The surface of interest on the RloB domain-containing protein from Negativicutes runs from an N-terminal strand across several helices to a loop near the C terminus. A 116-residue nanobody covers it, mainly with its three binding loops, CDR1, CDR2 and CDR3. Every structure and binding outcome here is computed, and none is measured.

Target sequence: MVSWVKHLSLMGKTRIVQVVDYEGNQPNDRQTFLNMLDDMHQASRIKQVDCQLGYSNLTFELWILLHKIDYRTPLTTKAQYLEQLNRAFHKNFETLKKYKQEKNFQNILQNITLDDVKKAIARAERIRKYNEENFHKEVYKRKYIYFKDNPDCSLQEAIKDVLTECGLMKKG

Starting nanobody: EVQLVESGGGLVQAGGSLGLSCSASGLIGNILAMGWYRQAPGKQREFVARINKTGGTNYADTVKGRFTISRDNAKNTVYLQMNSLKPEDTAVYYCSSTNFILFEYWGQGTLVTVSS

The predicted pose of the binder on its target:
């Protein structure tokens, strides 16, 4: 499981975006994900900060891929993500571990433009709409929404906020 | 590894001026914006100024007209020119940057003291 915690300061407010993978439906993986959601819930109650979920099912690489490709067929295994990453970025990584090495990952990021980011947001929103129409929505503590049965991404909400704060996207 | 390094802090008299700089080193992905925040003793960190990748700027109301943010894209360096300084501007000033995958990088801070 890869988990990142991001702190965003938006005009004097503190917001926490938890960036995490939904790694599958096995009991241990699900419980690990639910424990993280509970930690976010407790933190938001105690510290009165706004916690947001920035998850990807199955892996963060869904978000990365959405910058370069339209989502056409559900990618449900890590091997499928590696294949698509290599194709989309013209690479030949043998493993996701190699891709995730700092210099390789930074090289991938350098190939992404602002236009790509805006397209990724739109693609993620279409996936979410499709999931809301076709799959059971999970809701934790009346706040954190995720889909366990189809690929999904929620990072686009936080990215839209960042772009708006930075003056690169209009408030919408 | 990404590092942000601030310089230019120091002691200055009220009404004076001071220039801060922040250089980014290491391989950085697609940066959306760089900016400055400050934290006075006993207070929450507050936004000061930001410049985005297309050159657009934002300022906190408390510094508008007195502070100017600018950048040199070739050097990955952002500058904060602070004029008409007041004792209320005394704080540790932090440089920050943000990329599209929500990575935020922070410098260690540089102290600015404005004496009356």
């Amino acid at each position: 499981m890869v988990s990142w915690v991001k702190h965003l300061s938006l005009m004097g407010k503190t917001r926490i975006v938890q960036v995490v993978d939904y790694e599958g439906n096995q009991p241990n993986d699900r419980q690990t994900f639910l424990n993280m959601l509970d930690d976010m819930h407790q933190a938001s109650r105690i510290k009165q900060v706004d916690c947001q979920l920035g998850y990807s099912n199955l892996t963060f690489e869904l978000w990365i891929l959405l910058h370069k490709i339209d989502y056409r067929t559900p990618l449900t295994t890590k091997a499928q993500y590696l294949e698509q990453l290599n194709r989309a970025f013209h690479k030949n990584f043998e493993t996701l571990k190699k891709y995730k090495q700092e210099k390789n990952f930074q090289n991938i990021l350098q190939n992404i433009t602002l236009d790509d980011v805006k397209k990724a947001i739109a693609r993620a929103e279409r996936i979410r709409k499709y999931n809301e129409e076709n799959f059971h929505k999970e809701v934790y503590k009346r706040k954190y929404i995720y889909f366990k049965d189809n690929p999904d991404c929620s990072l686009q909400e936080a990215i839209k906020d960042v772009l708006t704060e930075c003056g690169l996207m209009k408030k919408g | 590894e990404v590092q942000l390094v601030e310089s230019g802090g120091g002691l200055v008299q009220a009404g004076g001026s001071l220039g801060l700089s922040c250089s980014a080193s290491g391989l950085i992905g697609n940066i959306l914006a760089m900016g400055w925040y400050r934290q006075a003793p006993g207070k929450q960190r507050e936004f000061v100024a930001r410049i985005n990748k297309t050159g657009g700027t934002n300022y906190a109301d408390t510094v508008k007209g007195r502070f100017t943010i600018s950048r040199d894209n070739a050097k990955n360096t952002v500058y904060l020119q602070m004029n008409s300084l007041k004792p209320e501007d005394t704080a540790v000033y932090y440089c920050s940057s943000t990329n599209f995958i929500l990575f935020e990088y922070w410098g260690q801070g540089t102290l600015v003291t404005v004496s009356s």

Numbering is sequential along each chain and follows no antibody scheme. Substitutions are always in the binder, and each round is compared with the current lead, initially the starting design.

## Round 1: L32A and F103H

Our model suggests that L32A with F103H severely hinders recognition of the target. In the lead, CDR1's Leu32 rests against target Leu163 and Leu168, while CDR3's Phe103 meets target Trp4, Lys6 and Phe105. The variant cannot be placed reliably, so its new contacts are unknown. Both changes remove nonpolar surface, but neither can be blamed alone.

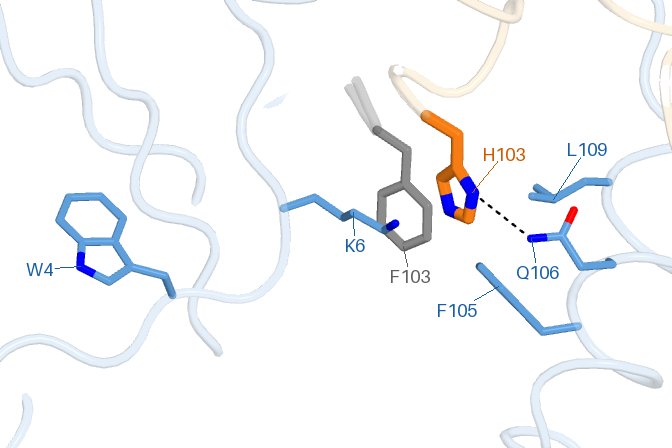
F103H near target Trp4, Lys6 and Phe105, with the old side chain gray, the new one orange and target residues blue. These views use one predicted model apiece and draw its polar contacts as dashes; the text counts only contacts that most of the models share.

## Round 2: I28Y and T98G

I28Y and T98G, placed in the current lead, shift predicted binding very unfavorably. Ile28 in CDR1 only grazes target Gln106 and Gln110, and Thr98 in CDR3 just reaches target Val162. Such light contacts do not explain why no convincing complex emerges, though glycine might loosen CDR3.

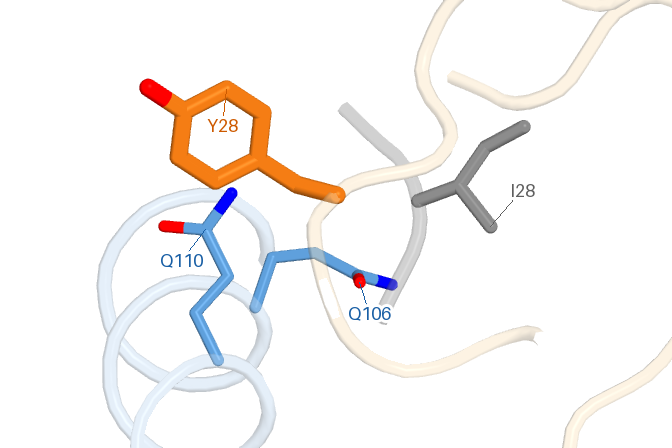
I28Y overlaid on the earlier design's pose, beside target Gln106 and Gln110.

## Round 3: L27F, L32A and A33V

The binder with L27F, L32A and A33V should bind far less avidly than the current lead, according to the model. These CDR1 positions originally touch target Gln106, the Leu163 and Leu168 pair, and Cys166, respectively. No dependable binding mode remains. L32A recurs from round 1, hinting that alanine is too short to reach the two leucines.

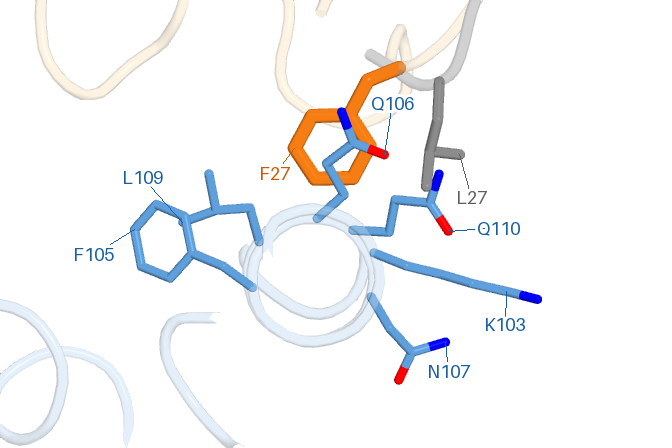
L27F near target Gln106, Leu109 and Gln110.

## Round 4: L27A, K53R and N58L

Together, L27A, K53R and N58L render the binder much less sticky in the prediction, with no settled position on the target. Alanine shortens the side chain facing target Gln106. In CDR2, arginine puts a broader charged group where Lys53 leans on target Leu168, and leucine replaces an asparagine skimming target Glu165 and Cys166. Their effects cannot be separated.

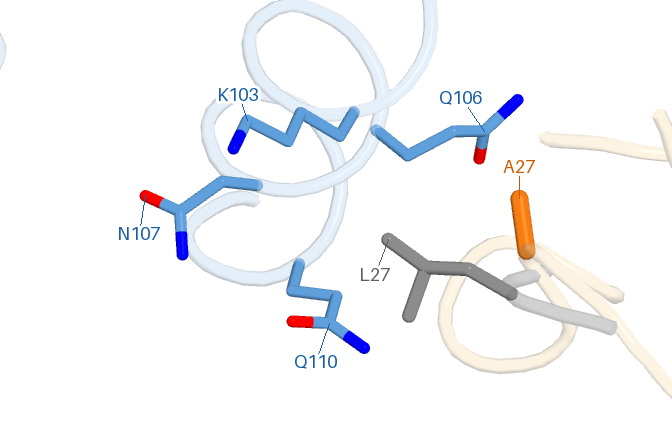
L27A overlaid on the earlier design's pose, near target Gln106 and Gln110.

## Round 5: I101V and L102E

Our model suggests that I101V with L102E greatly impairs recognition, leaving the complex uncertain. In CDR3, Ile101 sits against target Phe60, Phe105 and Leu109, and Leu102 nestles among target Lys6, Val17, Ala158 and Ile159. Valine trims the first contact. Glutamate brings charge into a mostly nonpolar pocket, probably at a cost that nearby Lys6 cannot repay.

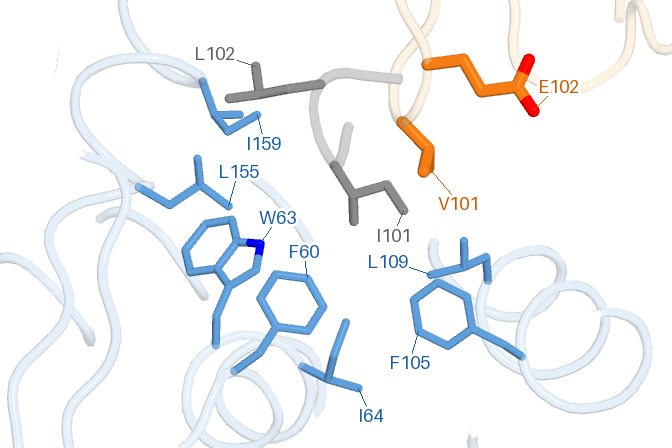
I101V and L102E with target Phe60, Phe105, Leu109 and Ile159.

## Round 6: L27F, T54D and L102A

Introducing L27F, T54D and L102A moves predicted binding sharply for the worse, and no trustworthy arrangement is found. Phenylalanine adds bulk by target Gln106, and aspartate places a charge where CDR2's Thr54 touches target Leu168. Alanine would leave much of the Leu102 pocket empty, a plausible cause that this combination does not isolate.

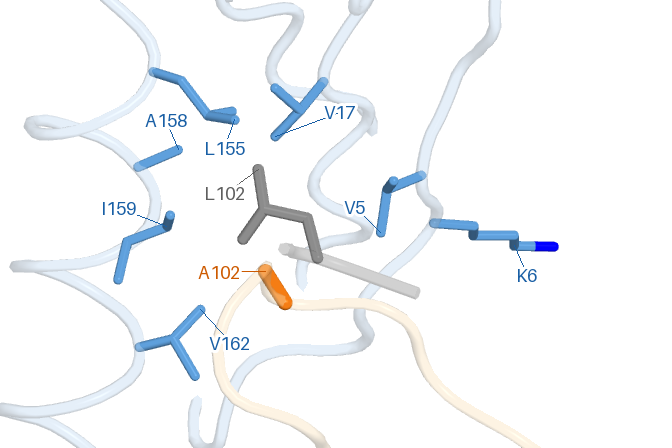
L102A among target Lys6, Val17, Ala158 and Ile159.

## Round 7: G29L and L102E

With G29L and L102E, the binder is expected to bind far less avidly than the current lead. The backbone of Gly29 hydrogen-bonds to target Gln106, and leucine could restrict that stretch of CDR1. The variant's contacts cannot be established, but a second setback with L102E strengthens the suspicion that its pocket disfavors charge.

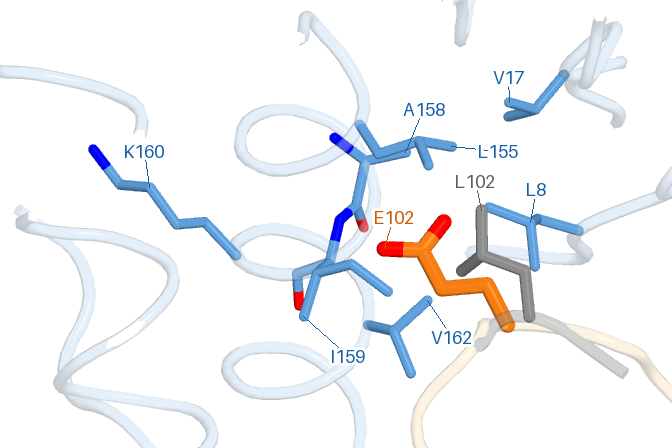
L102E overlaid on the earlier design's pose, near target Val17, Ala158 and Ile159.

## Round 8: N99F and Y105W

N99F and Y105W make the modelled binder much less sticky toward the target. In CDR3, Asn99 brushes target Leu109 and Tyr105 brushes target Gln106. Larger rings might crowd this helix or reshape the loop, but without a credible complex the contacts offer no explanation.

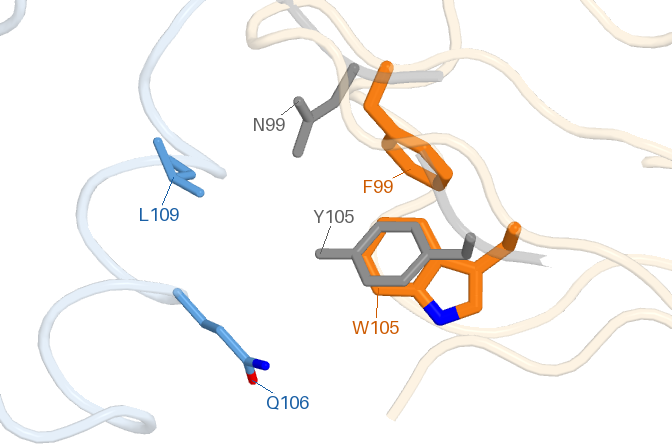
N99F and Y105W beside target Gln106 and Leu109.

## Round 9: T54S and L102W

Our model suggests that T54S with L102W strongly hinders recognition, and the binder's placement is again unresolved. Serine removes a methyl group next to target Leu168. Tryptophan keeps position 102 hydrophobic but is much larger than leucine, so the pocket by target Ala158 and Ile159 may demand the right size too. The starting design remains the lead.

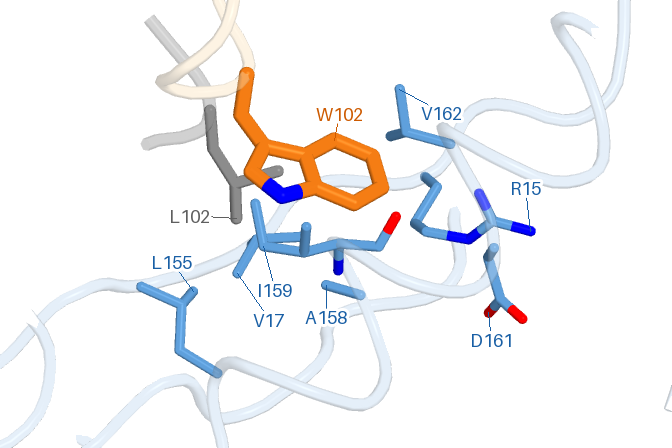
L102W near target Val17, Ala158, Ile159 and Val162.

## Round 10: N58K, S96M and F103S

N58K, S96M and F103S, placed in the current lead, shift predicted binding favorably. Ser103 trades the ring's contacts with target Trp4, Lys6 and Phe105 for a hydrogen bond to Lys6. Met96 reaches target Leu10, where serine had no lasting contact, while Lys58 makes no consistent contact.

Elsewhere, binder Glu104 gains hydrogen bonds to the side chain and backbone of target Ser9, and binder Arg50 gains one to the backbone of target Cys166. A closer fit along the N-terminal strand may explain the benefit, and position 103 evidently needs no ring. All three substitutions carry forward.

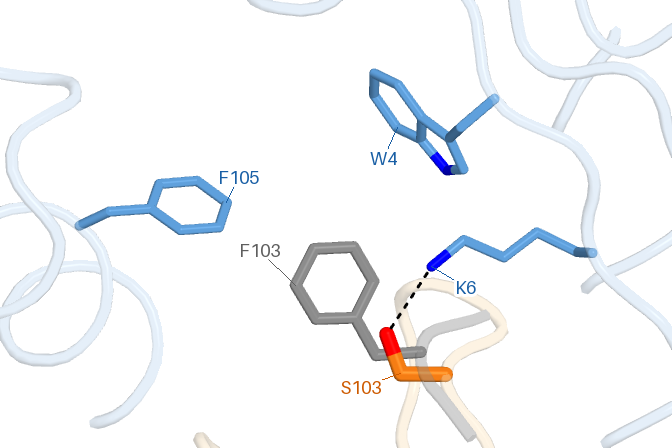
F103S with target Trp4, Lys6 and Phe105.

## Round 11: I28S and T98Y

The binder with I28S and T98Y is predicted to bind less avidly than the current lead. Ser28 gives up a faint contact with target Gln106. Whereas Thr98 touches target Leu10, Tyr98 spreads across Leu8, Leu10 and Val162 and hydrogen-bonds to the Ser9 backbone. The richer contacts do not explain the decline; the ring may fit awkwardly, or Ile28 may support CDR1. The pair is dropped.

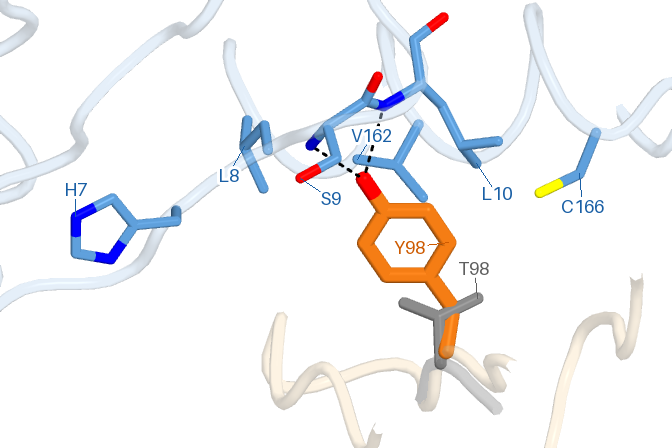
T98Y among target Leu8, Ser9, Leu10 and Val162.

## Round 12: I101L and E104Q

I101L and E104Q render the binder stickier in the prediction. Leu101 keeps target Phe105 and Leu109 but lets go of Phe60. Gln104 still lies along target Leu8 and Ser9, retaining the bond to the Ser9 backbone and losing the one to its side chain. Binder Met96 also slips from target Leu10.

These losses leave the gain unexplained, although a neutral amide may be easier to bury than a carboxylate. This variant becomes the lead.

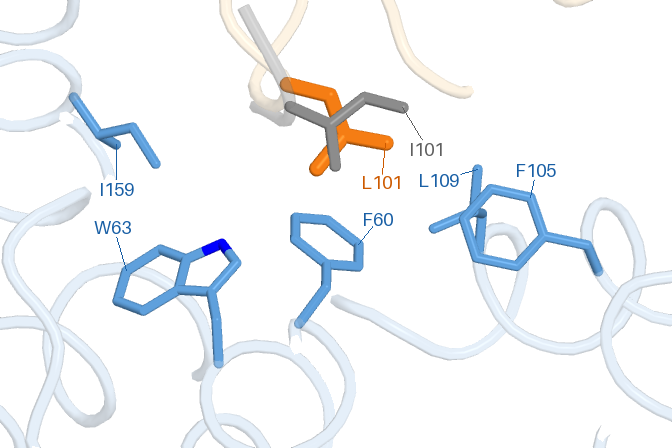
I101L beside target Phe60, Phe105 and Leu109.

## Round 13: K53V and T98L

Our model suggests that K53V with T98L greatly enhances recognition of the target. Val53 keeps the contact with target Leu168 without lysine's charge. Leu98 settles against target Leu10, whereas Thr98 in the current lead touches Cys166. Binder Phe100 adds target Thr113, and binder Leu102 adds target Val162.

Binder Ala33 leaves target Cys166, and binder Arg50 and Asn52 lose hydrogen bonds to the backbones of target Glu165 and Gly167, respectively. Better matching of nonpolar surfaces plausibly outweighs those losses. Both substitutions are kept and share the credit.

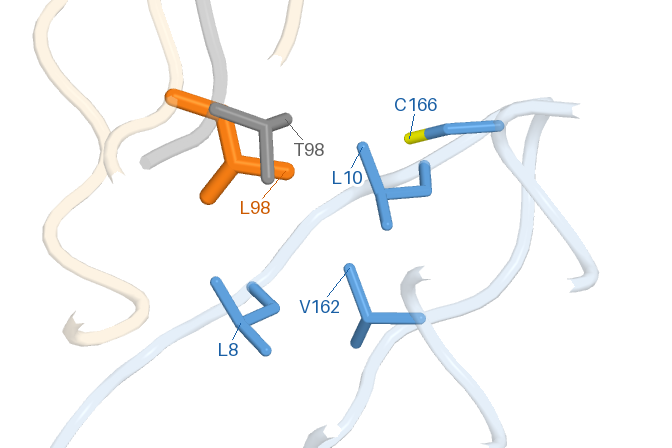
T98L with target Leu8, Leu10, Val162 and Cys166.

## Round 14: L27R, L98I and L102S

Placed in the current lead, L27R, L98I and L102S shift predicted binding very unfavorably. Arg27 still meets target Gln106, and Ile98 keeps target Leu10 while adding Cys166. Ser102, however, retains only target Leu8, abandoning Lys6, Ala158, Ile159 and Val162. Binder Phe100 also shifts from target Thr113 and Leu114 toward His67. The vacated pocket is the likeliest cause, consistent with earlier replacements of Leu102. None is kept.

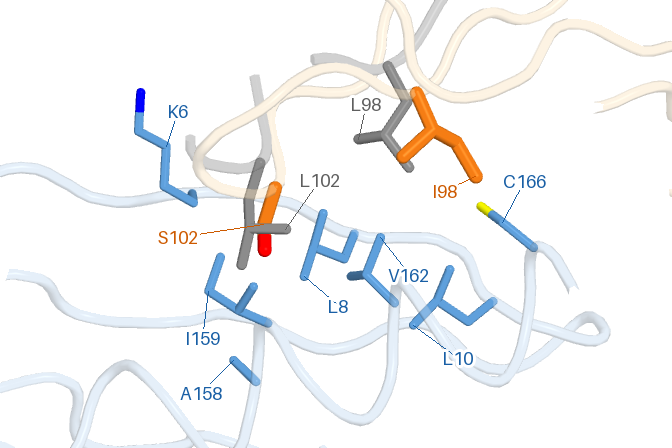
L102S and L98I with target Leu8, Leu10, Ala158, Ile159 and Val162.

## Round 15: T54I and M96H

With T54I and M96H, the binder is expected to bind much less avidly than the current lead. Ile54 still touches target Leu168, and His96, like methionine, only skims target Leu10. The differences lie elsewhere: binder Tyr37 and Arg50 lose hydrogen bonds to the backbones of target Met11 and Cys166, and binder Leu102 loses target Ala158. Binder Gln104 gains a bond to the target His7 backbone. The binder may have shifted slightly, and the pair is discarded.

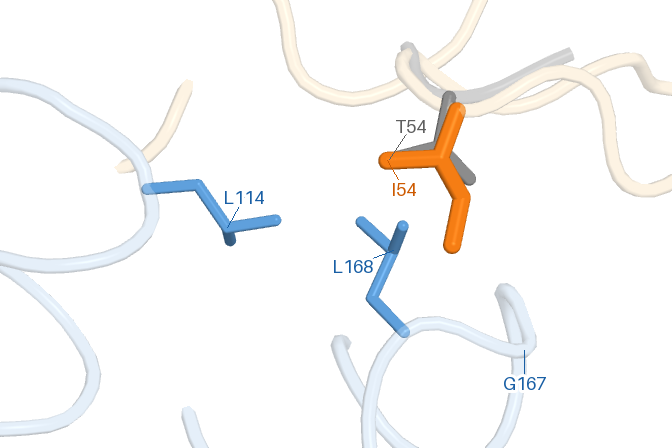
T54I near target Leu114, Gly167 and Leu168.

## Round 16: L27W and F100M

L27W and F100M leave the modelled binder about as sticky as before. Trp27 keeps target Gln106 and extends to Leu109. Met100 preserves the phenylalanine's contacts with target Ile112 and Val117 but not Thr113 or Leu114, and binder Tyr37 loses a hydrogen bond to the target Ser9 backbone. Gains and losses may cancel, or both sites may be tolerant. The lead is unchanged.

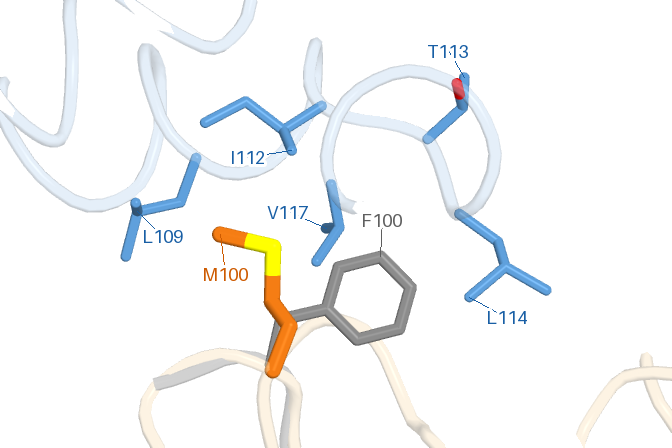
F100M with target Ile112, Thr113, Leu114 and Val117.

## Round 17: L32F, F100Y and L101Y

Our model suggests that L32F, F100Y and L101Y together hinder recognition. Phe32 adds target Val162 and Cys166 to the leucine's contacts. Tyr100 adds target Leu163 and a hydrogen bond to the Leu114 backbone, while Tyr101 keeps target Phe105 but loses Leu109. That loss, or crowding among the larger side chains, may outweigh the additions. The lead stands.

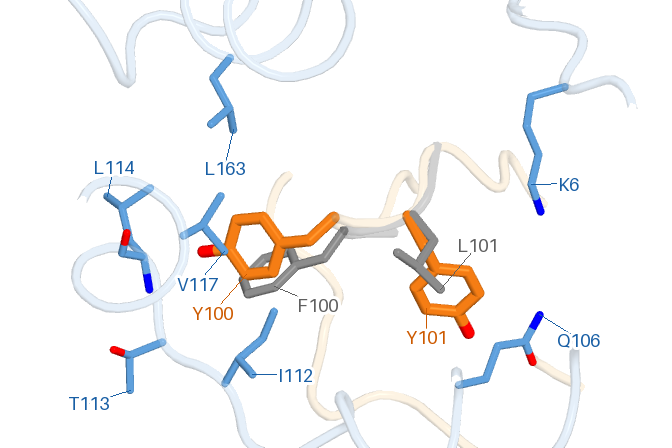
F100Y and L101Y near target Ile112, Leu114, Val117 and Leu163.

## The final design

The best design comes from round 13 and carries K53V, N58K, S96M, T98L, I101L, F103S and E104Q. It is predicted to bind far better than the start, with a confidently modelled interface.

Final nanobody: EVQLVESGGGLVQAGGSLGLSCSASGLIGNILAMGWYRQAPGKQREFVARINVTGGTKYADTVKGRFTISRDNAKNTVYLQMNSLKPEDTAVYYCMSLNFLLSQYWGQGTLVTVSS

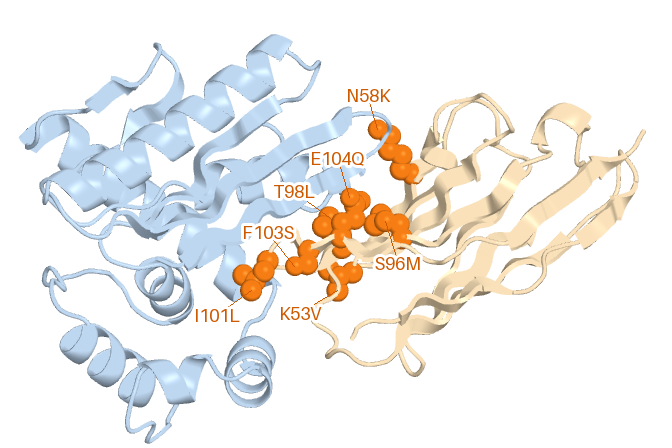
The final complex, with the target pale blue, the binder pale orange and side chains that differ from the start as orange spheres.

## What this target wants

The predictions favor a hydrophobic CDR3 of well-matched size. The strongest case is binder Leu102, among target Lys6, Leu8, Ala158, Ile159 and Val162. Around it, they favor Leu98 against target Leu10, Leu101 against target Phe105 and Leu109, and phenylalanine or possibly methionine at 100 against target Ile112 and Val117. Target Leu168 is covered by binder Leu32, Val53 and Thr54.

Neutral polar side chains suit the target's N-terminal strand, with binder Ser103 bonding to Lys6 and binder Gln104 to the Ser9 backbone. Binder Tyr37 also bonds to that strand, while binder Arg50 and Asn52 hold the backbone of target Cys166.

Because substitutions always come in groups, each preference is an inference. The predictions argue against small, charged or bulky replacements at 102, alanine at 32, tyrosine at 98 or 101, and aspartate, serine or isoleucine at 54. They also warn against choosing a larger side chain merely because it touches more of the target.